Mutations in a minibinder against a Symbiobacterium HNH nuclease domain-containing protein

The target was an HNH nuclease domain-containing protein from Symbiobacterium: MARVGRRGKRLRSADRRQERATHQLPCVCGCNAGPGEISRAHIIGRAYESVRNEDWNNLPACWWLHRWLDSEPEGIRCKRSLHALAVGLGRRLEAGDVQPLLRECGYYDWRRRAGGGGP

The starting minibinder was: ESEEEHHRRVLRQALAAVEAAIANGGDLDKGFADLLATAGEKDRADVETHAKHIKVLSKKYSPEELKEALERVLQ

Backbone model:
């Protein structure tokens, strides 16, 4: 009885904790998105429960960055390099860790073309 | 070869290039140039991508830090 519910309860608790922590941070791309506009962009997809809530696996991302990382070929390639960096550092990536790669991979140009504006 | 196995294999090549750079005074450009000179055709595009990304990261992280990161992700 308790075993069936406890695994799910611990995962939901960890999800809420990471959600709260991530939403308090600015988007790593440097835009002006407010806390209500920040989501958890997973480097390794959220279906992989063992790493779902690790700080290194959760990027604070506005809608544009989150979409680009998950959907665009250049974003997917960028995310592979971010994976190596994040695991190596063992911590949540910050704007200074991420922005040089976003720039190299064309995120800011893509965002402007897609209608997302600056940063 | 699965996508994950391919990704890890290319990461091992990137690690080898960074190790060669450390042995050669931290010269990442030479390390990746040597790797590209011997890379198989099917790996060349991915190796070029990693070379560009690691060069960008080297502005903030030393070759030794980059080596450690690659080692950890390959564990």
């Amino acid at each position: 009885m308790a075993r069936v519910g406890r695994r799910g309860k611990r995962l939901r608790s960890a999800d809420r904790r990471q959600e709260r922590a991530t939403h308090q941070l600015p988007c790593v791309c440097g835009c002006n998105a407010g806390p209500g506009e920040i989501s958890r962009a997973h480097i390794i997809g959220r279906a992989y429960e063992s790493v779902r809530n690790e700080d290194w696996n959760n990027l604070p991302a506005c809608w544009w960055l989150h979409r680009w990382l998950d959907s665009e070929p250049e974003g997917i390639r960028c995310k592979r390099s971010l994976h190596a960096l994040a695991v190596g550092l063992g911590r949540r990536l910050e704007a200074g860790d991420v922005q040089p790669l976003l720039r190299e991979c064309g995120y800011y140009d893509w965002r402007r073309r897609a209608g997302g504006g600056g940063p | 070869e699965s996508e994950e196995e391919h990704h890890r294999r290319v990461l091992r090549q990137a690690l080898a290039a960074v190790e060669a750079a450390i042995a050669n005074g931290g010269d990442l450009d030479k390390g990746f140039a040597d790797l590209l000179a011997t890379a198989g055709e099917k790996d060349r595009a991915d190796v070029e991508t990693h070379a560009k990304h690691i060069k960008v990261l080297s502005k903030k992280y030393s070759p030794e830090e980059l080596k450690e990161a690659l080692e950890r992700v390959l564990q």

Nothing here was measured; all structures and effects on binding were predicted.

Mutant 1. Once histidine 50 to tyrosine was introduced, the binder was predicted to bind more tightly. His50, on the binder's third helix, had only grazed target Ser81, and Tyr50 lay just as lightly against Arg80 and Ser81. The larger ring may have suited this edge of the site, though such faint contacts explained little. This mutant became the working design.

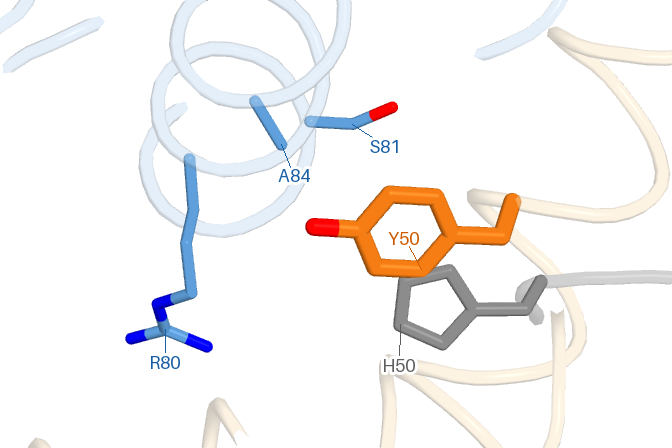
Histidine 50 to tyrosine, with the old side chain in gray, the new one in orange, and target Arg80, Ser81 and Ala84 in blue. Only one of the repeated predictions is pictured each time, with dashes for its possible hydrogen bonds; some don't hold up in repeat predictions, and the text doesn't count them.

Mutant 2. Under tyrosine 50 to phenylalanine, predicted binding was essentially unaffected. Phe50 settled against target Ser81, which the tyrosine had only brushed, while binder Thr49 lost its contact with target Arg77. The two rings differ only by a hydroxyl, so that group appeared dispensable. Tyr50 stayed.

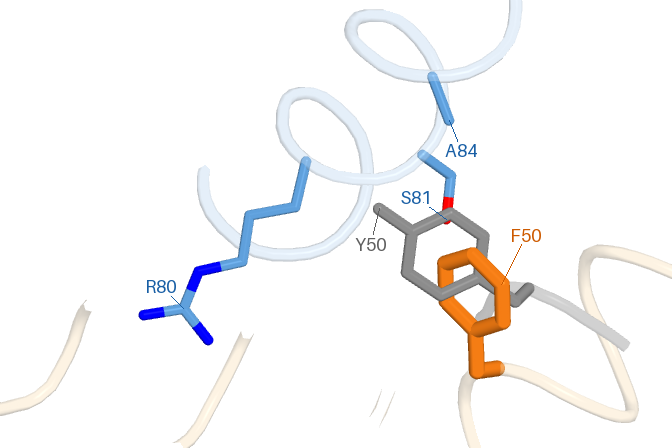
Tyrosine 50 to phenylalanine, with target Arg80, Ser81 and Ala84.

Mutant 3. Histidine 53 to isoleucine yielded a binder expected to grip the target far less firmly than the working design. His53, on the third helix, had nestled among target Ser81, Leu101 and Cys105 and hydrogen-bonded to the serine. Isoleucine offers neither a flat ring nor a polar atom, a plausible reason for the loss, but the mutant could not be placed reliably on the target.

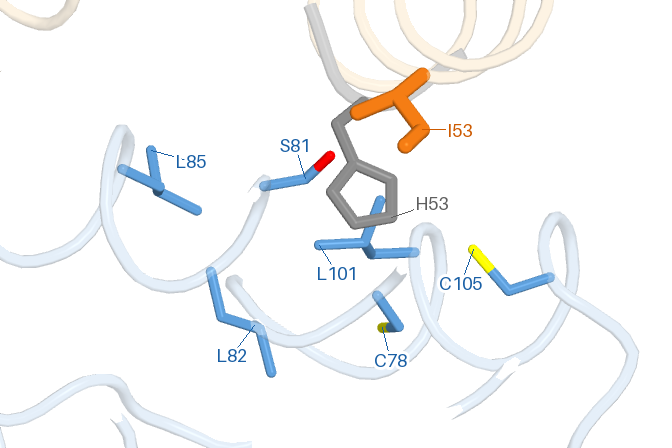
Histidine 53 to isoleucine, with target residues including Ser81, Leu101 and Cys105.

Mutant 4. The computed effect of threonine 49 to tyrosine was unfavorable for binding. Thr49, also on the third helix, had rested against target Arg77. Tyr49 kept that contact and added hydrogen bonds to the side chain and backbone of target Glu74. The contacts alone did not explain the result; perhaps the new bonds failed to repay the cost of stripping water from the glutamate.

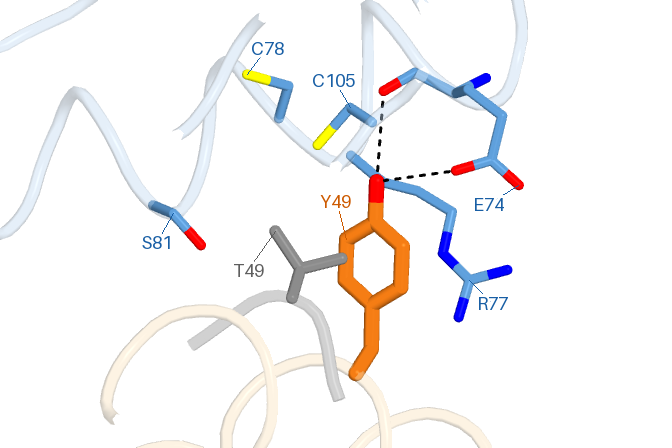
Threonine 49 to tyrosine, with target residues including Glu74 and Arg77.

Mutant 5. Valine 56 to serine, applied to the working design, gave a much looser predicted binder. From the third helix, Val56 had leaned on target Pro100 and Glu104. Ser56 still met Glu104 but traded the packing against Pro100 for a hydrogen bond to its backbone. A nonpolar surface against the proline seemed to be worth much more than that bond.

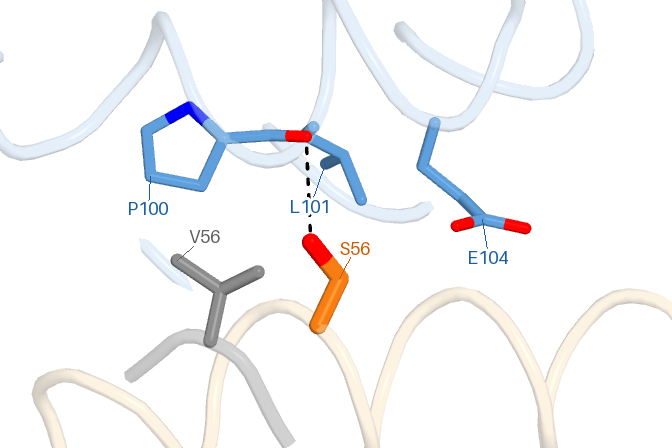
Valine 56 to serine, with target Pro100, Leu101 and Glu104.

Mutant 6. The histidine 53 to valine mutant was dropped, as it was predicted to bind far worse. No trustworthy arrangement of the complex emerged. Valine's side chain could not have replaced the hydrogen bond to target Ser81, and was probably too short to fill the space beside Leu101 and Cys105.

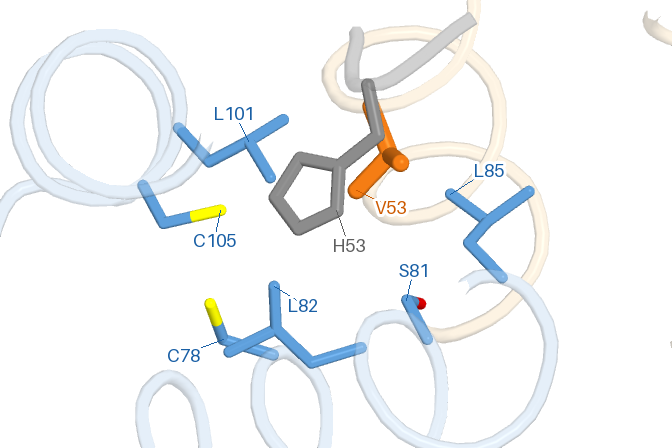
Histidine 53 to valine, with target residues including Ser81, Leu101 and Cys105.

Mutant 7. With histidine 53 to arginine in place, the binder became much weaker in the prediction. It adopted a different pose, with Arg53 against target Trp56 and Val87 instead of Ser81, Leu101 and Cys105. Arginine can donate hydrogen bonds, but its length and charge apparently did not suit the histidine's niche.

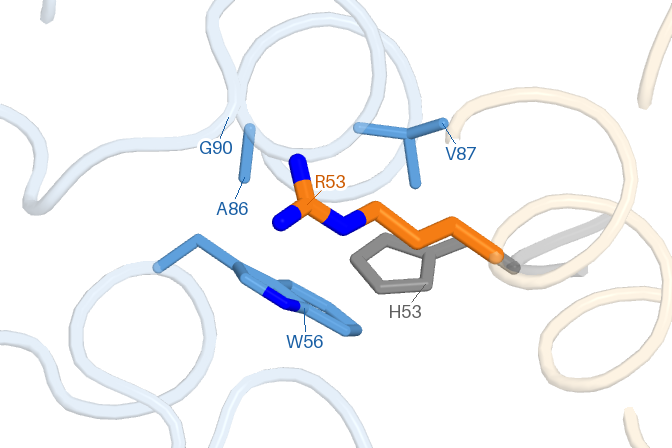
Histidine 53 to arginine, with the old binder laid onto the new pose, beside target Trp56, Ala86, Val87 and Gly90.

Mutant 8. Under alanine 45 to threonine, modelled binding was better. Neither side chain at this third-helix position made lasting contact with the target, and elsewhere binder Val73 lost its contact with target Val87. The contacts therefore left the gain unexplained. Thr45 joined Tyr50 in the working design.

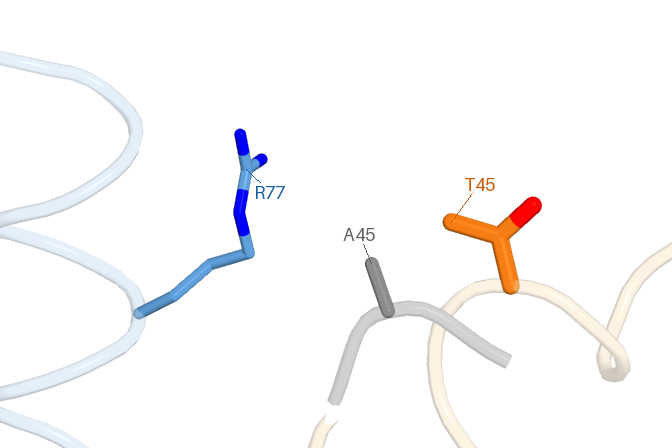
Alanine 45 to threonine, with target Arg77.

Mutant 9. Tyrosine 61 to histidine produced a binder predicted to hold the target far less firmly than the working design. Tyr61, in the loop after the third helix, had covered target Leu85 and Leu89 and hydrogen-bonded to Asp97. His61 kept the leucine contacts but lost the bond, presumably because it lacked the reach of the tyrosine hydroxyl. Binder Val73 regained target Val87, which did not compensate.

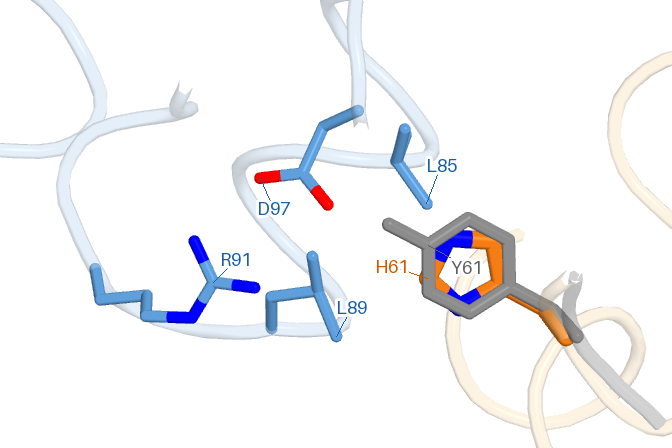
Tyrosine 61 to histidine, with target Leu85, Leu89, Arg91 and Asp97.

Mutant 10. For histidine 53 to phenylalanine, the predicted effect on binding was strongly unfavorable. In the working design, His53 touched target Arg77 as well as Ser81, Leu101 and Cys105, whereas the mutant's position on the target was uncertain. A flat aromatic ring alone seemed insufficient, which pointed to histidine's smaller size, its hydrogen bond to Ser81, or both.

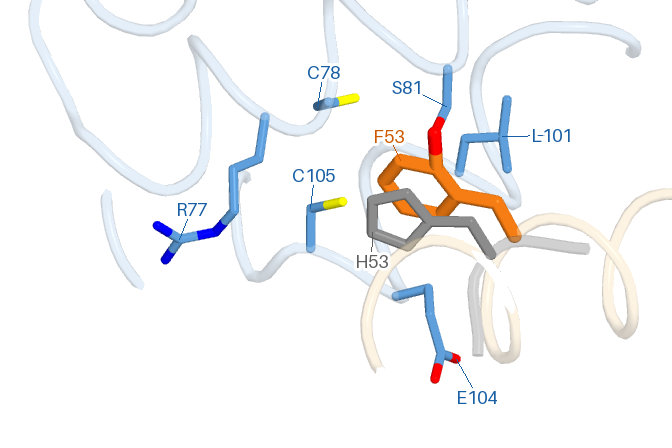
Histidine 53 to phenylalanine, with target residues including Arg77, Ser81, Leu101 and Cys105.

Mutant 11. Applying lysine 52 to histidine loosened the computed binding. Both side chains, on the third helix, only skimmed target Glu104, and binder Val56 actually gained a contact with target Leu101. Lysine's positive charge may have attracted the glutamate without a close contact, something a mostly neutral histidine would do poorly.

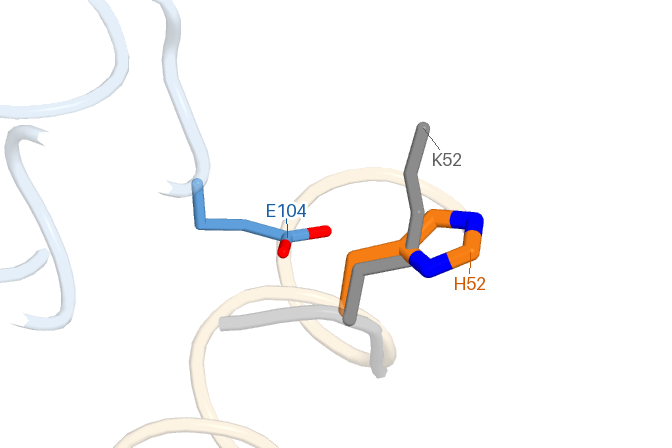
Lysine 52 to histidine, with target Glu104.

Mutant 12. The histidine 7 to glutamine mutant was a keeper, predicted to bind the target better. His7, on the first helix, had lain against target Arg80 and hydrogen-bonded to it; Gln7 kept the packing without the bond. A flexible, neutral amide may have fitted more comfortably beside the arginine, although the contacts showed no clear reason for the gain. The working design now carried Gln7, Thr45 and Tyr50.

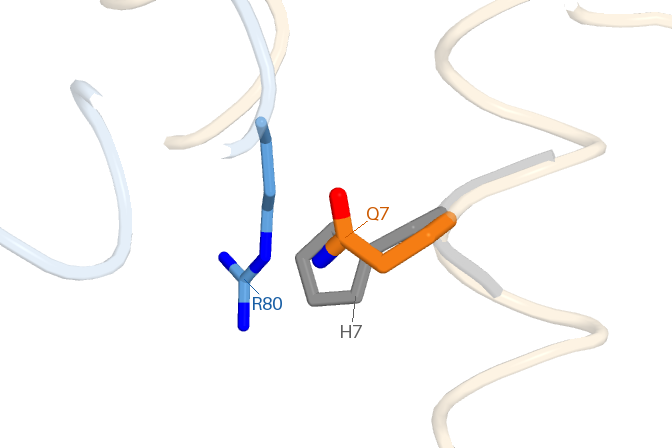
Histidine 7 to glutamine, with target Arg80.

Mutant 13. Once tyrosine 61 to histidine was introduced into this updated design, the binder was predicted to be weaker. The loop residue again stayed on target Leu85 and Leu89 and gave up the hydrogen bond to Asp97. The penalty was smaller than in mutant 9, but its appearance in both backgrounds supported a role for that bond.

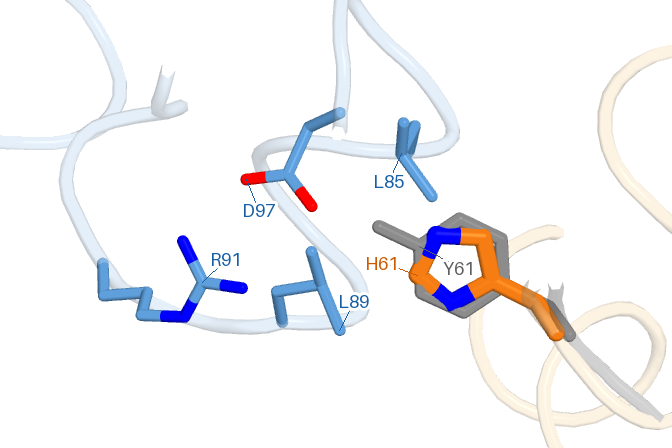
Tyrosine 61 to histidine, with target Leu85, Leu89, Arg91 and Asp97.

Mutant 14. Under leucine 70 to lysine, binding was expected to be worse. Leu70, on the fourth helix, had brushed target Ala84, while Lys70 found no regular partner. Binder Lys60 exchanged its salt bridge to target Asp97 for packing against Gly96 and Asp97. Binder Arg72 and Val73 let go of target Val87 and His83, respectively, and binder Leu57 closed on target Leu85. These scattered changes suggested that a charge here disturbed the seating of the helices.

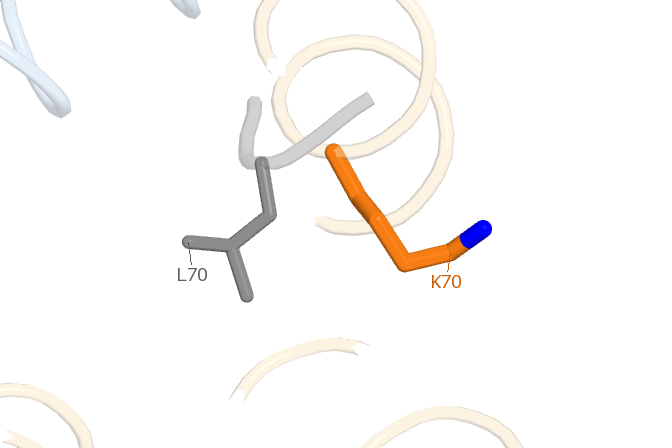
Leucine 70 to lysine, with the old binder laid onto the new pose and no target residue near enough to draw.

Mutant 15. Glutamate 3 to alanine yielded a binder whose modelled grip was less firm than the working design's. Glu3, early in the first helix, had formed a salt bridge with target Arg80. The short, uncharged Ala3 made no persistent contact, so the missing charge pair was the simplest explanation.

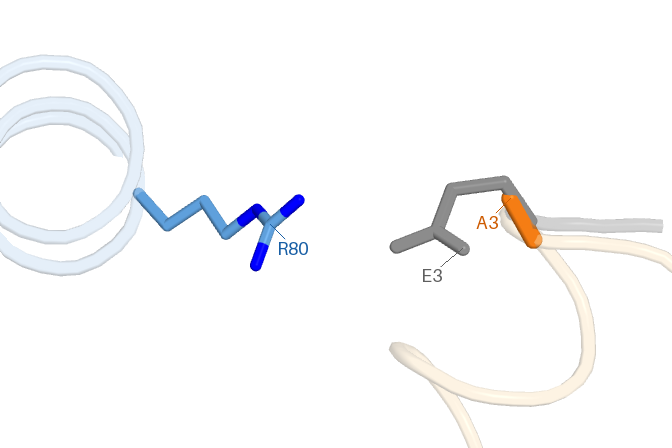
Glutamate 3 to alanine, with target Arg80.

Mutant 16. The effect of leucine 57 to methionine was computed to be unfavorable for binding. Leu57, on the third helix, had made only glancing contact with target Leu85 and Asp97. Met57 pressed against target Leu85 and Leu101, and binder Val73 picked up target Val87. The added packing did not account for the loss, though ordering a more flexible side chain may have carried a cost.

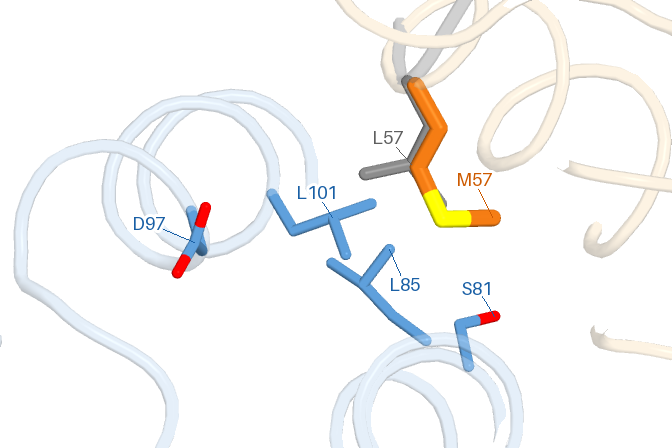
Leucine 57 to methionine, with target Ser81, Leu85, Asp97 and Leu101.

Mutant 17. Alanine 69 to methionine, applied to the working design, gave a looser binder in the prediction. Ala69, on the fourth helix, had sat just within reach of target Ala84, Leu85 and Gly88. Met69 lay firmly against target Leu85, Gly88 and Leu89, but binder Arg72 lost its contact with target Val87. The extra bulk may have propped apart helices that alanine allowed to approach closely.

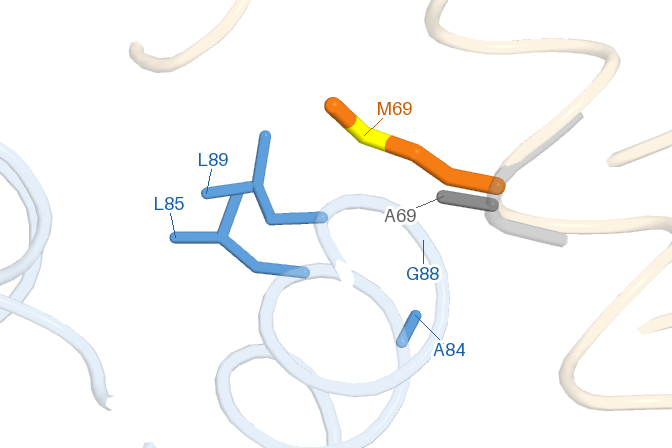
Alanine 69 to methionine, with target Ala84, Leu85, Gly88 and Leu89.

Mutant 18. The tyrosine 50 to arginine mutant was set aside, with worse predicted binding. Where Tyr50 had grazed target Arg80 and Ser81, Arg50 lay directly against Arg80, bringing like charges together. Taken with the histidine and phenylalanine results, this suggested a preference for a large, uncharged aromatic ring here.

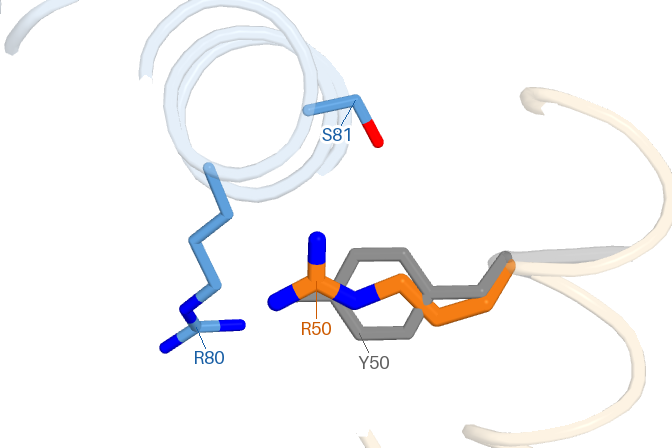
Tyrosine 50 to arginine, with target Arg80 and Ser81.

The best design combined histidine 7 to glutamine, alanine 45 to threonine and histidine 50 to tyrosine. It was predicted to bind far better than the starting design, with a confidently modelled interface.

Its sequence was: ESEEEHQRRVLRQALAAVEAAIANGGDLDKGFADLLATAGEKDRTDVETYAKHIKVLSKKYSPEELKEALERVLQ

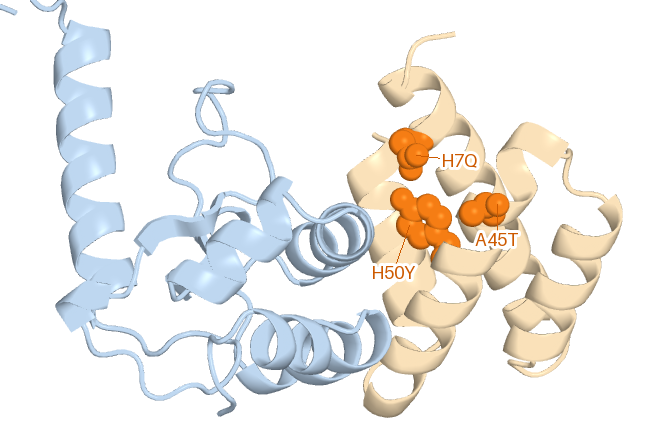
The whole final complex, with the target in pale blue, the binder in pale orange and the side chains that differ from the start as orange spheres.

The predictions favored a binder anchored by His53, Val56 and Tyr61. Position 53 called for a compact ring able to hydrogen-bond to target Ser81 while fitting against Arg77, Leu101 and Cys105; isoleucine, valine, arginine and phenylalanine all fared far worse. Position 56 appeared to need a nonpolar side chain against target Pro100, and position 61 an aromatic one that covered target Leu85 and Leu89 and reached Asp97 with a hydrogen bond.

Around that core, the predictions favored an acid at binder position 3 to pair with target Arg80, with glutamine at 7 and tyrosine or phenylalanine at 50 near the same arginine. They also preferred threonine at 45 and 49, lysine at 52, leucine at 57 and 70, and a small residue at 69. Binder Lys60 paired with target Asp97, and binder Arg72 and Val73 lay along the target helix from His83 to Gly88, but these positions were never mutated.

The changes to avoid, on these predictions, were positive charge at binder positions 50, 53 or 70, extra bulk at 49 or 69, and loss of the polar links to target Arg80, Ser81 and Asp97. Added contacts were a poor guide: several mutants gained packing or hydrogen bonds yet were predicted to bind worse, while none of the retained mutations added a firm contact.